# A helical minibinder against a protein of plasmid pARN4

The target, from the Sulfolobaceae plasmid pARN4: MSLVQLVEKVAKKYNIKVNSLPNGVIILVKNGVGFVQIAAVRDVYYVRYLTKNEAYIVHKLNEKIIELILEEKLDETKALKIPDV

The starting binder, of 63 residues: SEELSDEVEDIIEKLMKSLPPEDKKKLKTLIKKMIKKGATEEQIEIVAEAYLIVTSAEEEQQQ

Structure prediction before any mutation:
């Protein structure tokens, strides 16, 4: 199962649309507005919240972690929080 | 350590050449904050690379 397919599977539960861009960035759309960007970088994943200017590095993307991303429940036990800009 | 090695600074400088001025400023600020929080050089490189990737995607989305 591709990363995009896994994210789509989980996002469906939350009525969140998944767009995949040519350079591999995944954009999650909630209520017609870009909500989260996910980019694979080396062996990790960059997760950026577009609506609240927060970002994280996540080492693993499975269904549980994607659920935490969509519920906005990531914390420093599951991800490295990137300082606000 | 509050300083990056010369090799890492060179990598980040090269990545910044591809960014618009506003995004260069944001990335520089982010890197300074990461250094103060004790982020590793690898973490800083990953974040810089990710920032370039997502900024490029935003440009494509806007056409």
């Amino acid at each position: 199962m591709s990363l995009v397919q896994l994210v789509e599977k989980v996002a469906k539960k939350y009525n969140i649309k998944v767009n995949s861009l040519p350079n591999g960035v995944i954009i999650l759309v909630k209520n017609g507005v870009g909500f989260v960007q996910i980019a694979a970088v080396r062996d990790v994943y960059y997760v950026r919240y577009l609506t609240k200017n927060e970002a994280y590095i996540v080492h693993k993307l499975n269904e549980k972690i994607i659920e935490l991303i969509l519920e906005e429940k990531l914390d420093e036990t599951k991800a490295l929080k990137i300082p606000d800009v | 350590s509050e300083e990056l090695s010369d090799e890492v600074e060179d990598i980040i400088e090269k990545l910044m050449k591809s960014l618009p001025p506003e995004d260069k400023k944001k990335l520089k600020t982010l890197i300074k904050k990461m250094i103060k929080k004790g982020a590793t050089e690898e973490q800083i490189e990953i974040v810089a690379e990710a920032y370039l990737i997502v900024t490029s995607a935003e440009e494509e989305q806007q056409q």

The site comprised a face of the target's strands and the adjoining loops. Binder helix 3 lay across target V25, V41, V44, Y46 and I57, a hydrophobic patch bordered by polar N23, Q37, R42 and R48. Helix 2 met the target's tail, which runs from L80 to V85.

Every verdict on binding was a prediction, and the structures too were computed rather than measured. Each step mutated the template, meaning the best design so far. Residues below belong to the binder unless assigned to the target.

## 1. E45W and I46A

E45 formed a salt bridge with target R42, and I46 packed against target V41, R42, V44 and I57. Prediction placed the mutant below the template. W45 lay against the arginine without pairing its charge, and A46 only grazed the patch. Either loss could have been responsible.

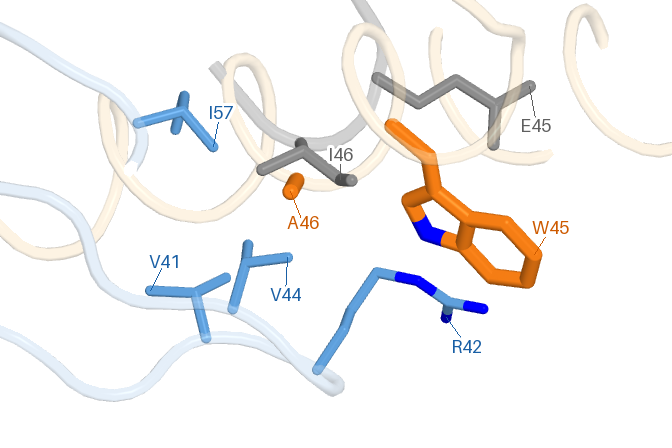
I46A and E45W beside target V41, R42, V44 and I57, with old side chains in gray, new ones in orange and target residues in blue. Dashes in these pictures mark polar contacts in a single prediction; only those that persist from model to model count as bonds in the text.

## 2. I46Y and V54T

I46 sat on the hydrophobic patch, and V54 on target Q37 and Y46. With these mutations, the modelled complex weakened. The new tyrosine hydrogen-bonded to target D43 but left target V41 and I57, while T54 kept the valine's partners. A polar bond may have been poor compensation for nonpolar packing.

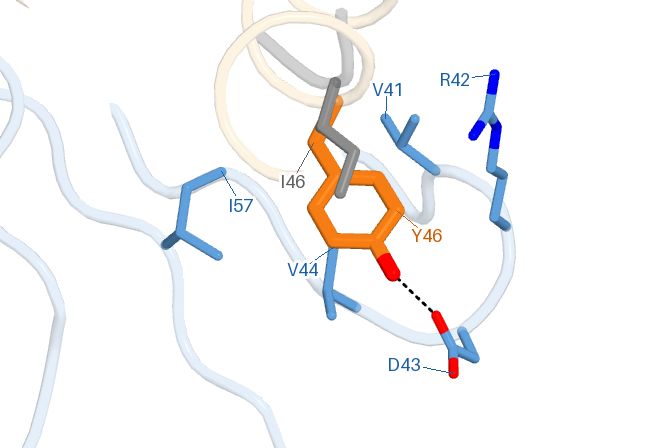
I46Y with target V41, R42, D43, V44 and I57.

## 3. D6K and E49R

This step concerned D6, which had no steady target contact, and E49, which touched target V41 and paired with target R42. The mutations made little difference to predicted binding, and the template was retained. K6 stayed off the interface, while R49 faced the like charge of target R42. That salt bridge seemed dispensable, perhaps because E45 supplied another.

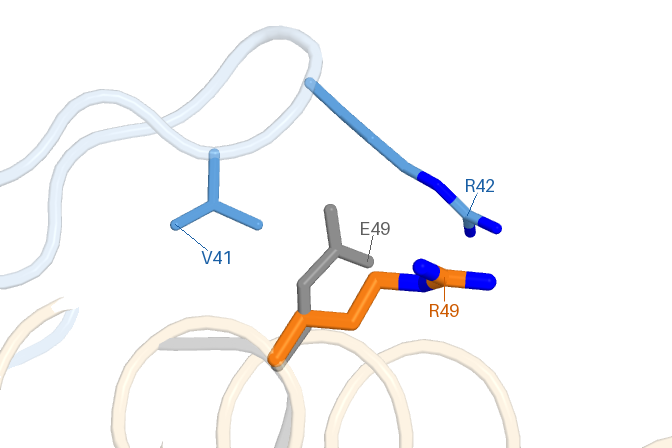
E49R with target V41 and R42.

## 4. A50Y and E60M

A50 rested on target Y46, and E60 merely brushed target P22. The effect on the binder's predicted hold was a large tightening, and the mutant became the template. Y50 hydrogen-bonded to target Q37 and packed against target A39, Y46 and R48, while M60 settled on target P22. The tyrosine probably filled space that alanine had left empty, although either mutation could have contributed.

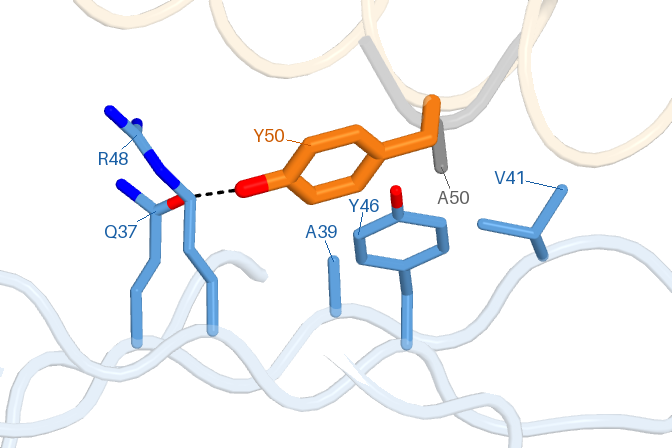
A50Y with target Q37, A39, V41, Y46 and R48.

## 5. K26F and I46K

K26 grazed target V85, and I46 lay on target V41 and V44. When the mutations were introduced, predicted binding was greatly weakened. The binder could no longer be placed with confidence, so its new contacts were unknown. The cost of burying a lysine's charge against valines was a plausible cause.

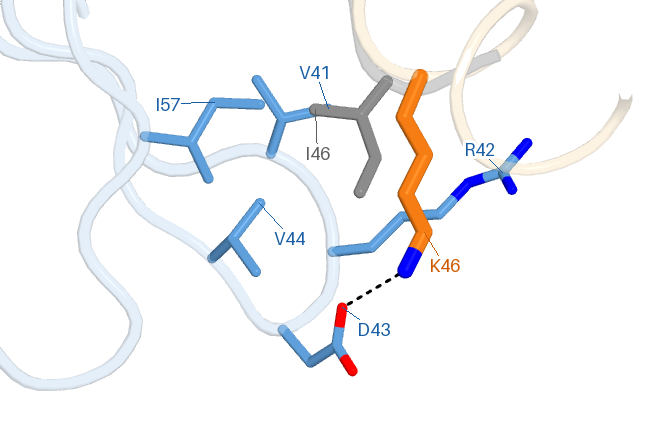
I46K with target V41, R42, D43, V44 and I57.

## 6. E42H and M60Q

E42 sat near the like charge of target D43, and M60 covered target P22. Carrying these mutations, the design was predicted to bind more weakly than the template. H42 made only glancing contact with target R42 and D43, and Q60 stayed on the proline. A polar amide may have suited that nonpolar ring less well than methionine, outweighing any relief of repulsion.

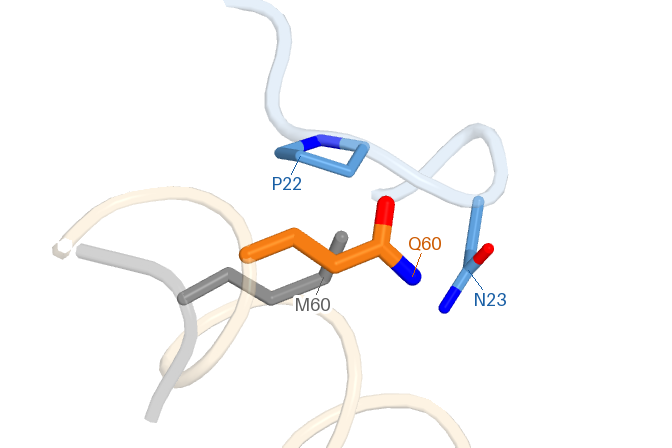
M60Q with target P22 and N23.

## 7. L30W and Q61F

L30 nestled among target I82, P83 and V85, and Q61 touched target L21. The computed ranking put the mutant far below the template. No reliable arrangement of the complex emerged. Tryptophan may have been too bulky to fit against the tail, but there were no contacts to confirm this.

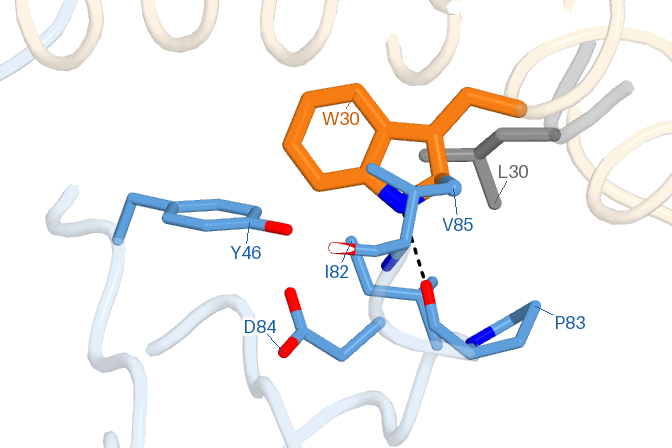
L30W with target Y46, I82, P83, D84 and V85.

## 8. Y50A and S56E

Y50 engaged target Q37, A39, Y46 and R48, and S56 hydrogen-bonded to target N23. Owing to the mutations, the predicted complex weakened. A50 reached only target Y46, and E56 lost the bond to the asparagine. The result was consistent with a need for the tyrosine, though the serine's bond may also have mattered.

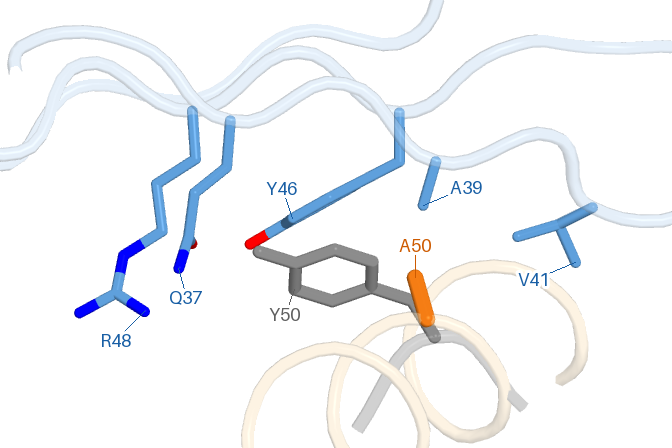
Y50A with target Q37, A39, V41, Y46 and R48.

## 9. A39Y and Q61M

Here the mutations fell on the binder's A39, a loop residue with no steady target contact, and Q61, which rested on target L21. They helped predicted binding, and both joined Y50 and M60 in the template. Y39 packed against target L80 and P83 and hydrogen-bonded to the backbone of target K81. M61 spanned target L21 and P22. The gain probably came from extending the interface at its edges, in unknown shares.

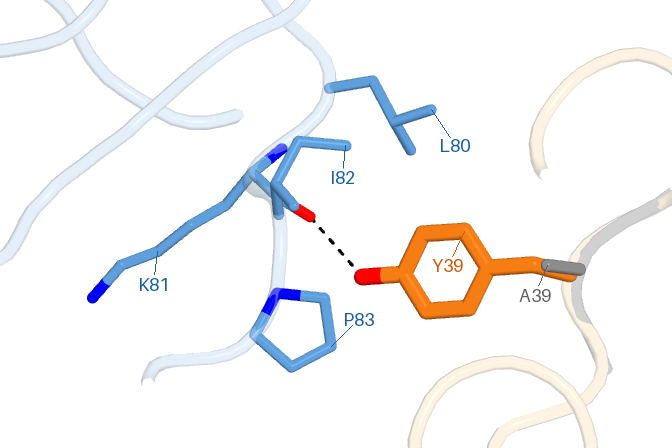
A39Y with target L80, K81, I82 and P83.

## 10. Y51N and I53L

Y51 skimmed target V85, while I53 touched target V41 and made a backbone hydrogen bond to target N23. The modelled hold became looser. N51 had no steady contact, and L53 kept the backbone bond but shifted onto target N23 and V25. S56 lost its hydrogen bond, and A57 and M61 left target P22, suggesting that leucine's different branching had unsettled the end of the helix.

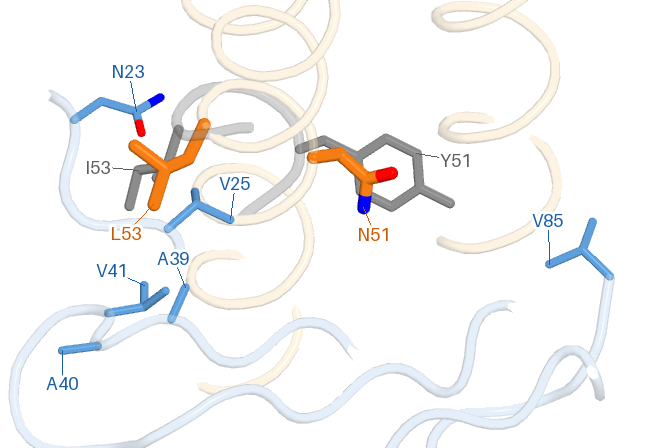
I53L and Y51N with target N23, V25, V41 and V85.

## 11. I53L and V54L

I53 lay against target V41, and V54 against target Q37. When both became leucine, predicted binding was much weakened. L53 retained only the backbone bond, and L54 scarcely met target Q37 and R48. S56, A57 and M61 lost the same contacts as in step 10, which implicated the shared I53L. A poor fit at position 54 may have deepened the loss.

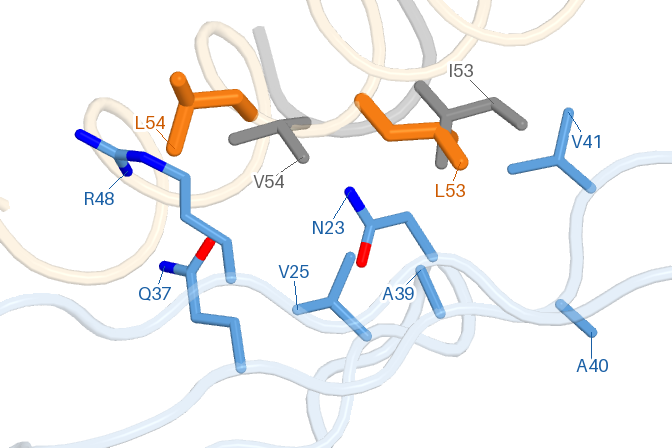
I53L and V54L with target N23, V25, Q37, V41 and R48.

## 12. E45W and Y50F

E45 paired with target R42. In this template, Y50 hydrogen-bonded to both target Q37 and R48 and packed against target A39, V41, Y46 and R48. Carrying the mutations, the design was expected to be a far weaker binder. W45 hardly reached target R42. F50 packed broadly, against target A39, A40, V41, V44, Y45 and Y46, but made neither hydrogen bond. The hydroxyl probably helped to position the ring, although the lost salt bridge confounded the comparison.

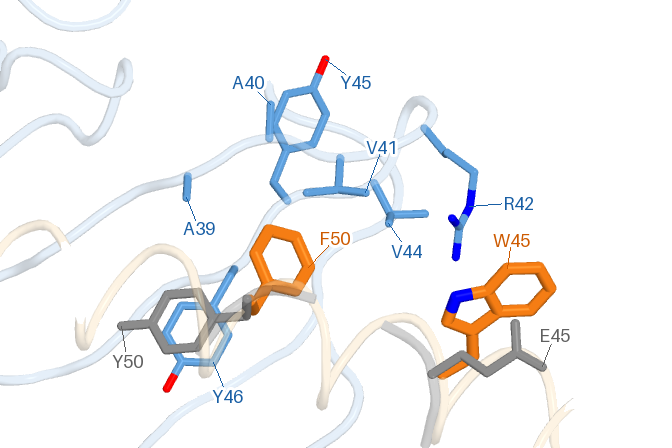
Y50F and E45W with target A39, A40, V41, R42, V44, Y45 and Y46.

## 13. E42W and V54Y

E42 lay near target D43, and V54 touched target Q37. Prediction ranked the mutant below the template. W42 found target V44 and H59, and Y54 leaned on target R48. However, V47 left target Y46, and Y50 and I53 left target V41. The large rings may have gained their contacts at the expense of central packing.

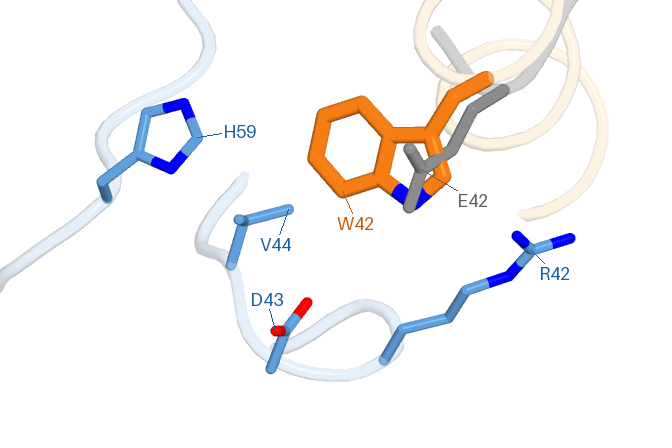
E42W with target R42, D43, V44 and H59.

## 14. I53V and A57V

I53 engaged target N23 and V41, and A57 sat on target P22. As a result of the mutations, the modelled complex weakened. V53 made only faint contacts, and V57 moved onto target L21 and V25, while V54 and M61 lost their partners. Removing bulk from one helical turn and adding it to the next probably changed how the helix sat.

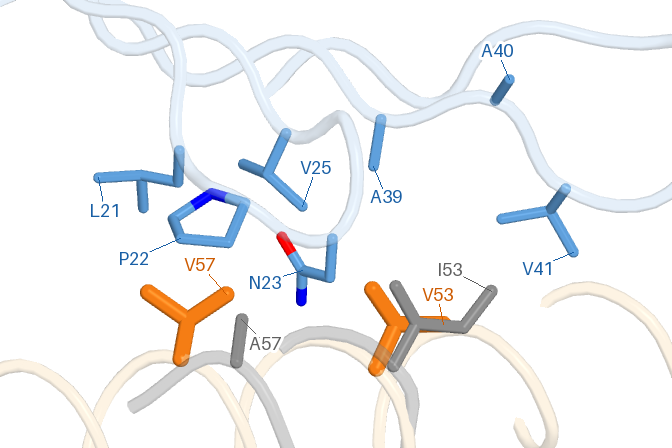
A57V and I53V with target L21, P22, N23, V25 and V41.

## 15. Y50W and I53L

This step returned to Y50, bonded to target Q37 and R48, and I53, packed against target V41. The mutations badly hurt predicted binding. W50 touched target V41, Y46 and R48 without the tyrosine's hydrogen bonds, and the losses seen earlier with L53 recurred at target P22 and N23. Aromatic bulk apparently could not make up for these combined defects.

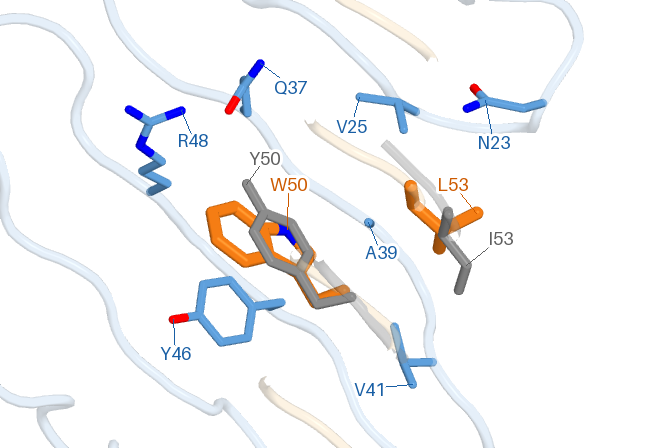
Y50W and I53L with target N23, Q37, V41, Y46 and R48.

## 16. K33N and Y50L

K33 touched target P83 and bonded to the backbone of target D84, while Y50 linked target Q37 and R48. The computed hold became far looser. N33 preserved the lysine's contacts, though L30 and Q43 lost packing on the tail. L50 lay on target A39, A40, V41 and Y46 with no hydrogen bond. As with phenylalanine, nonpolar contact alone seemed insufficient here.

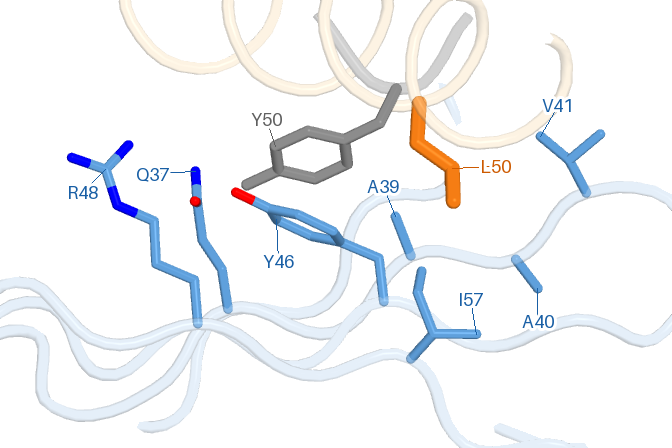
Y50L with target Q37, A39, A40, V41, Y46 and R48.

## 17. E49R and V54M

E49 formed a salt bridge with target R42, and V54 rested on target Q37. When the mutations entered the template, predicted binding was weakened. R49 again faced a like charge, M54 switched to target R48, and I53, S56 and A57 each lost a contact. Since E49R had been tolerated in step 3, albeit in an earlier template, the longer side chain at position 54 was the likelier cause.

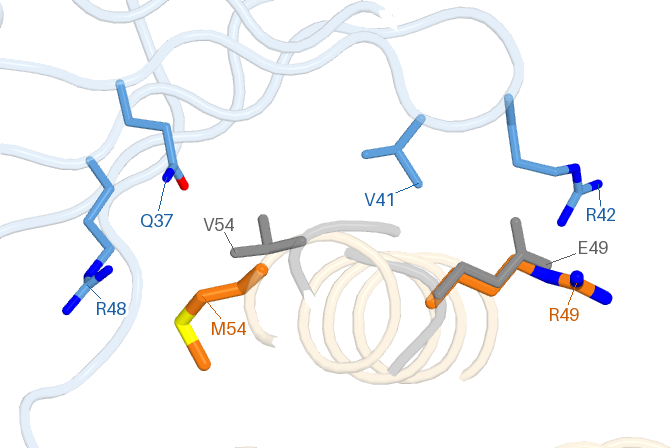
E49R and V54M with target Q37, V41, R42 and R48.

## 18. Y39F and Y50A

Y39 engaged target L80, K81 and P83, and Y50 spanned the strands, bonding to target Q37 and R48. Carrying both mutations, the design was predicted to be a weaker binder than the template. F39 kept the packing but lost the hydrogen bond, and A50 again touched only target Y46. I46, V47 and I53 also lost contacts, suggesting that Y50 had helped to seat its neighbours.

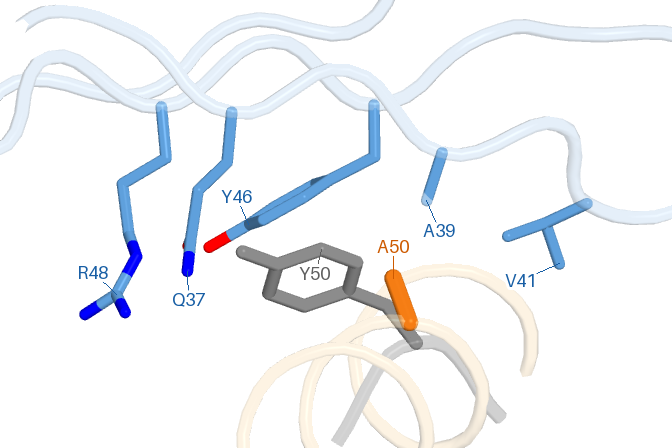
Y50A with target Q37, A39, V41, Y46 and R48.

## 19. L30K and K33Y

L30 packed against target I82, P83 and V85, and K33 engaged target P83 and the backbone of target D84. Prediction placed the mutant below the template. K30 gained a salt bridge with target D84 and a bond to the backbone of target P83, but packed only against target V85. Y33 stayed on the proline without the lysine's hydrogen bond. The new polar contacts apparently did not repay these losses.

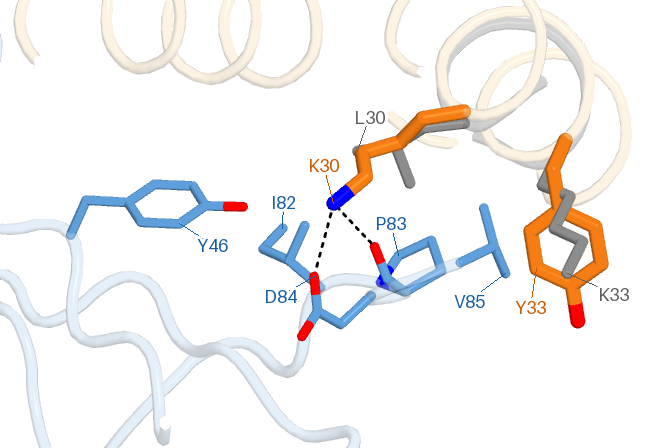
L30K and K33Y with target Y46, I82, P83, D84 and V85.

## The final design and the target's preferences

The best design came from step 9 and carried A39Y, A50Y, E60M and Q61M. It was predicted to bind far better than the starting design, with a confidently modelled interface.

Its sequence: SEELSDEVEDIIEKLMKSLPPEDKKKLKTLIKKMIKKGYTEEQIEIVAEYYLIVTSAEEMMQQ

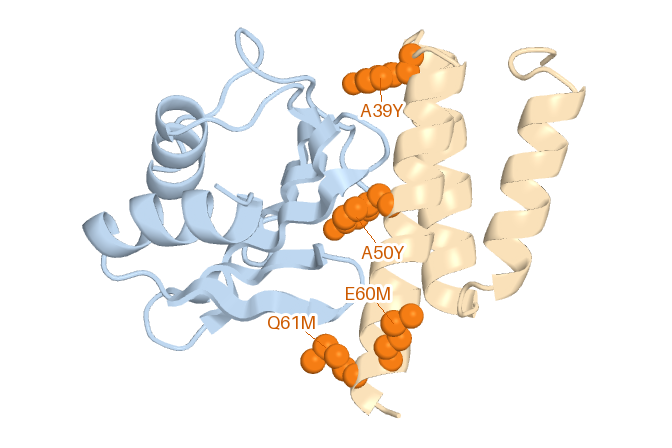
The final complex, with the target in pale blue, the binder in pale orange and the side chains that differ from the start as orange spheres.

Because mutations came in pairs, preferences at single positions remained inferences. The predictions most consistently favored tyrosine at position 50, with its ring on the target's strands and its hydroxyl bonded to target Q37 and R48. Every design that replaced it fared worse. Around it they favored closely fitting aliphatic residues, namely I46, I53, V54 and A57, with S56 bonded to target N23.

At the edges, the predictions favored L30, K33 and Y39 against the target's tail, and methionines at 60 and 61 over target L21 and P22. Glutamates at 45 and 49 complemented target R42, though the latter seemed dispensable. The changes to avoid, by the same predictions, were a charged, small or aromatic residue at 46, a charged or oversized one at 30, leucine or valine at 53, and added bulk at 54 or 57. Overall, the predictions favored adding contacts while preserving the central hydrophobic fit.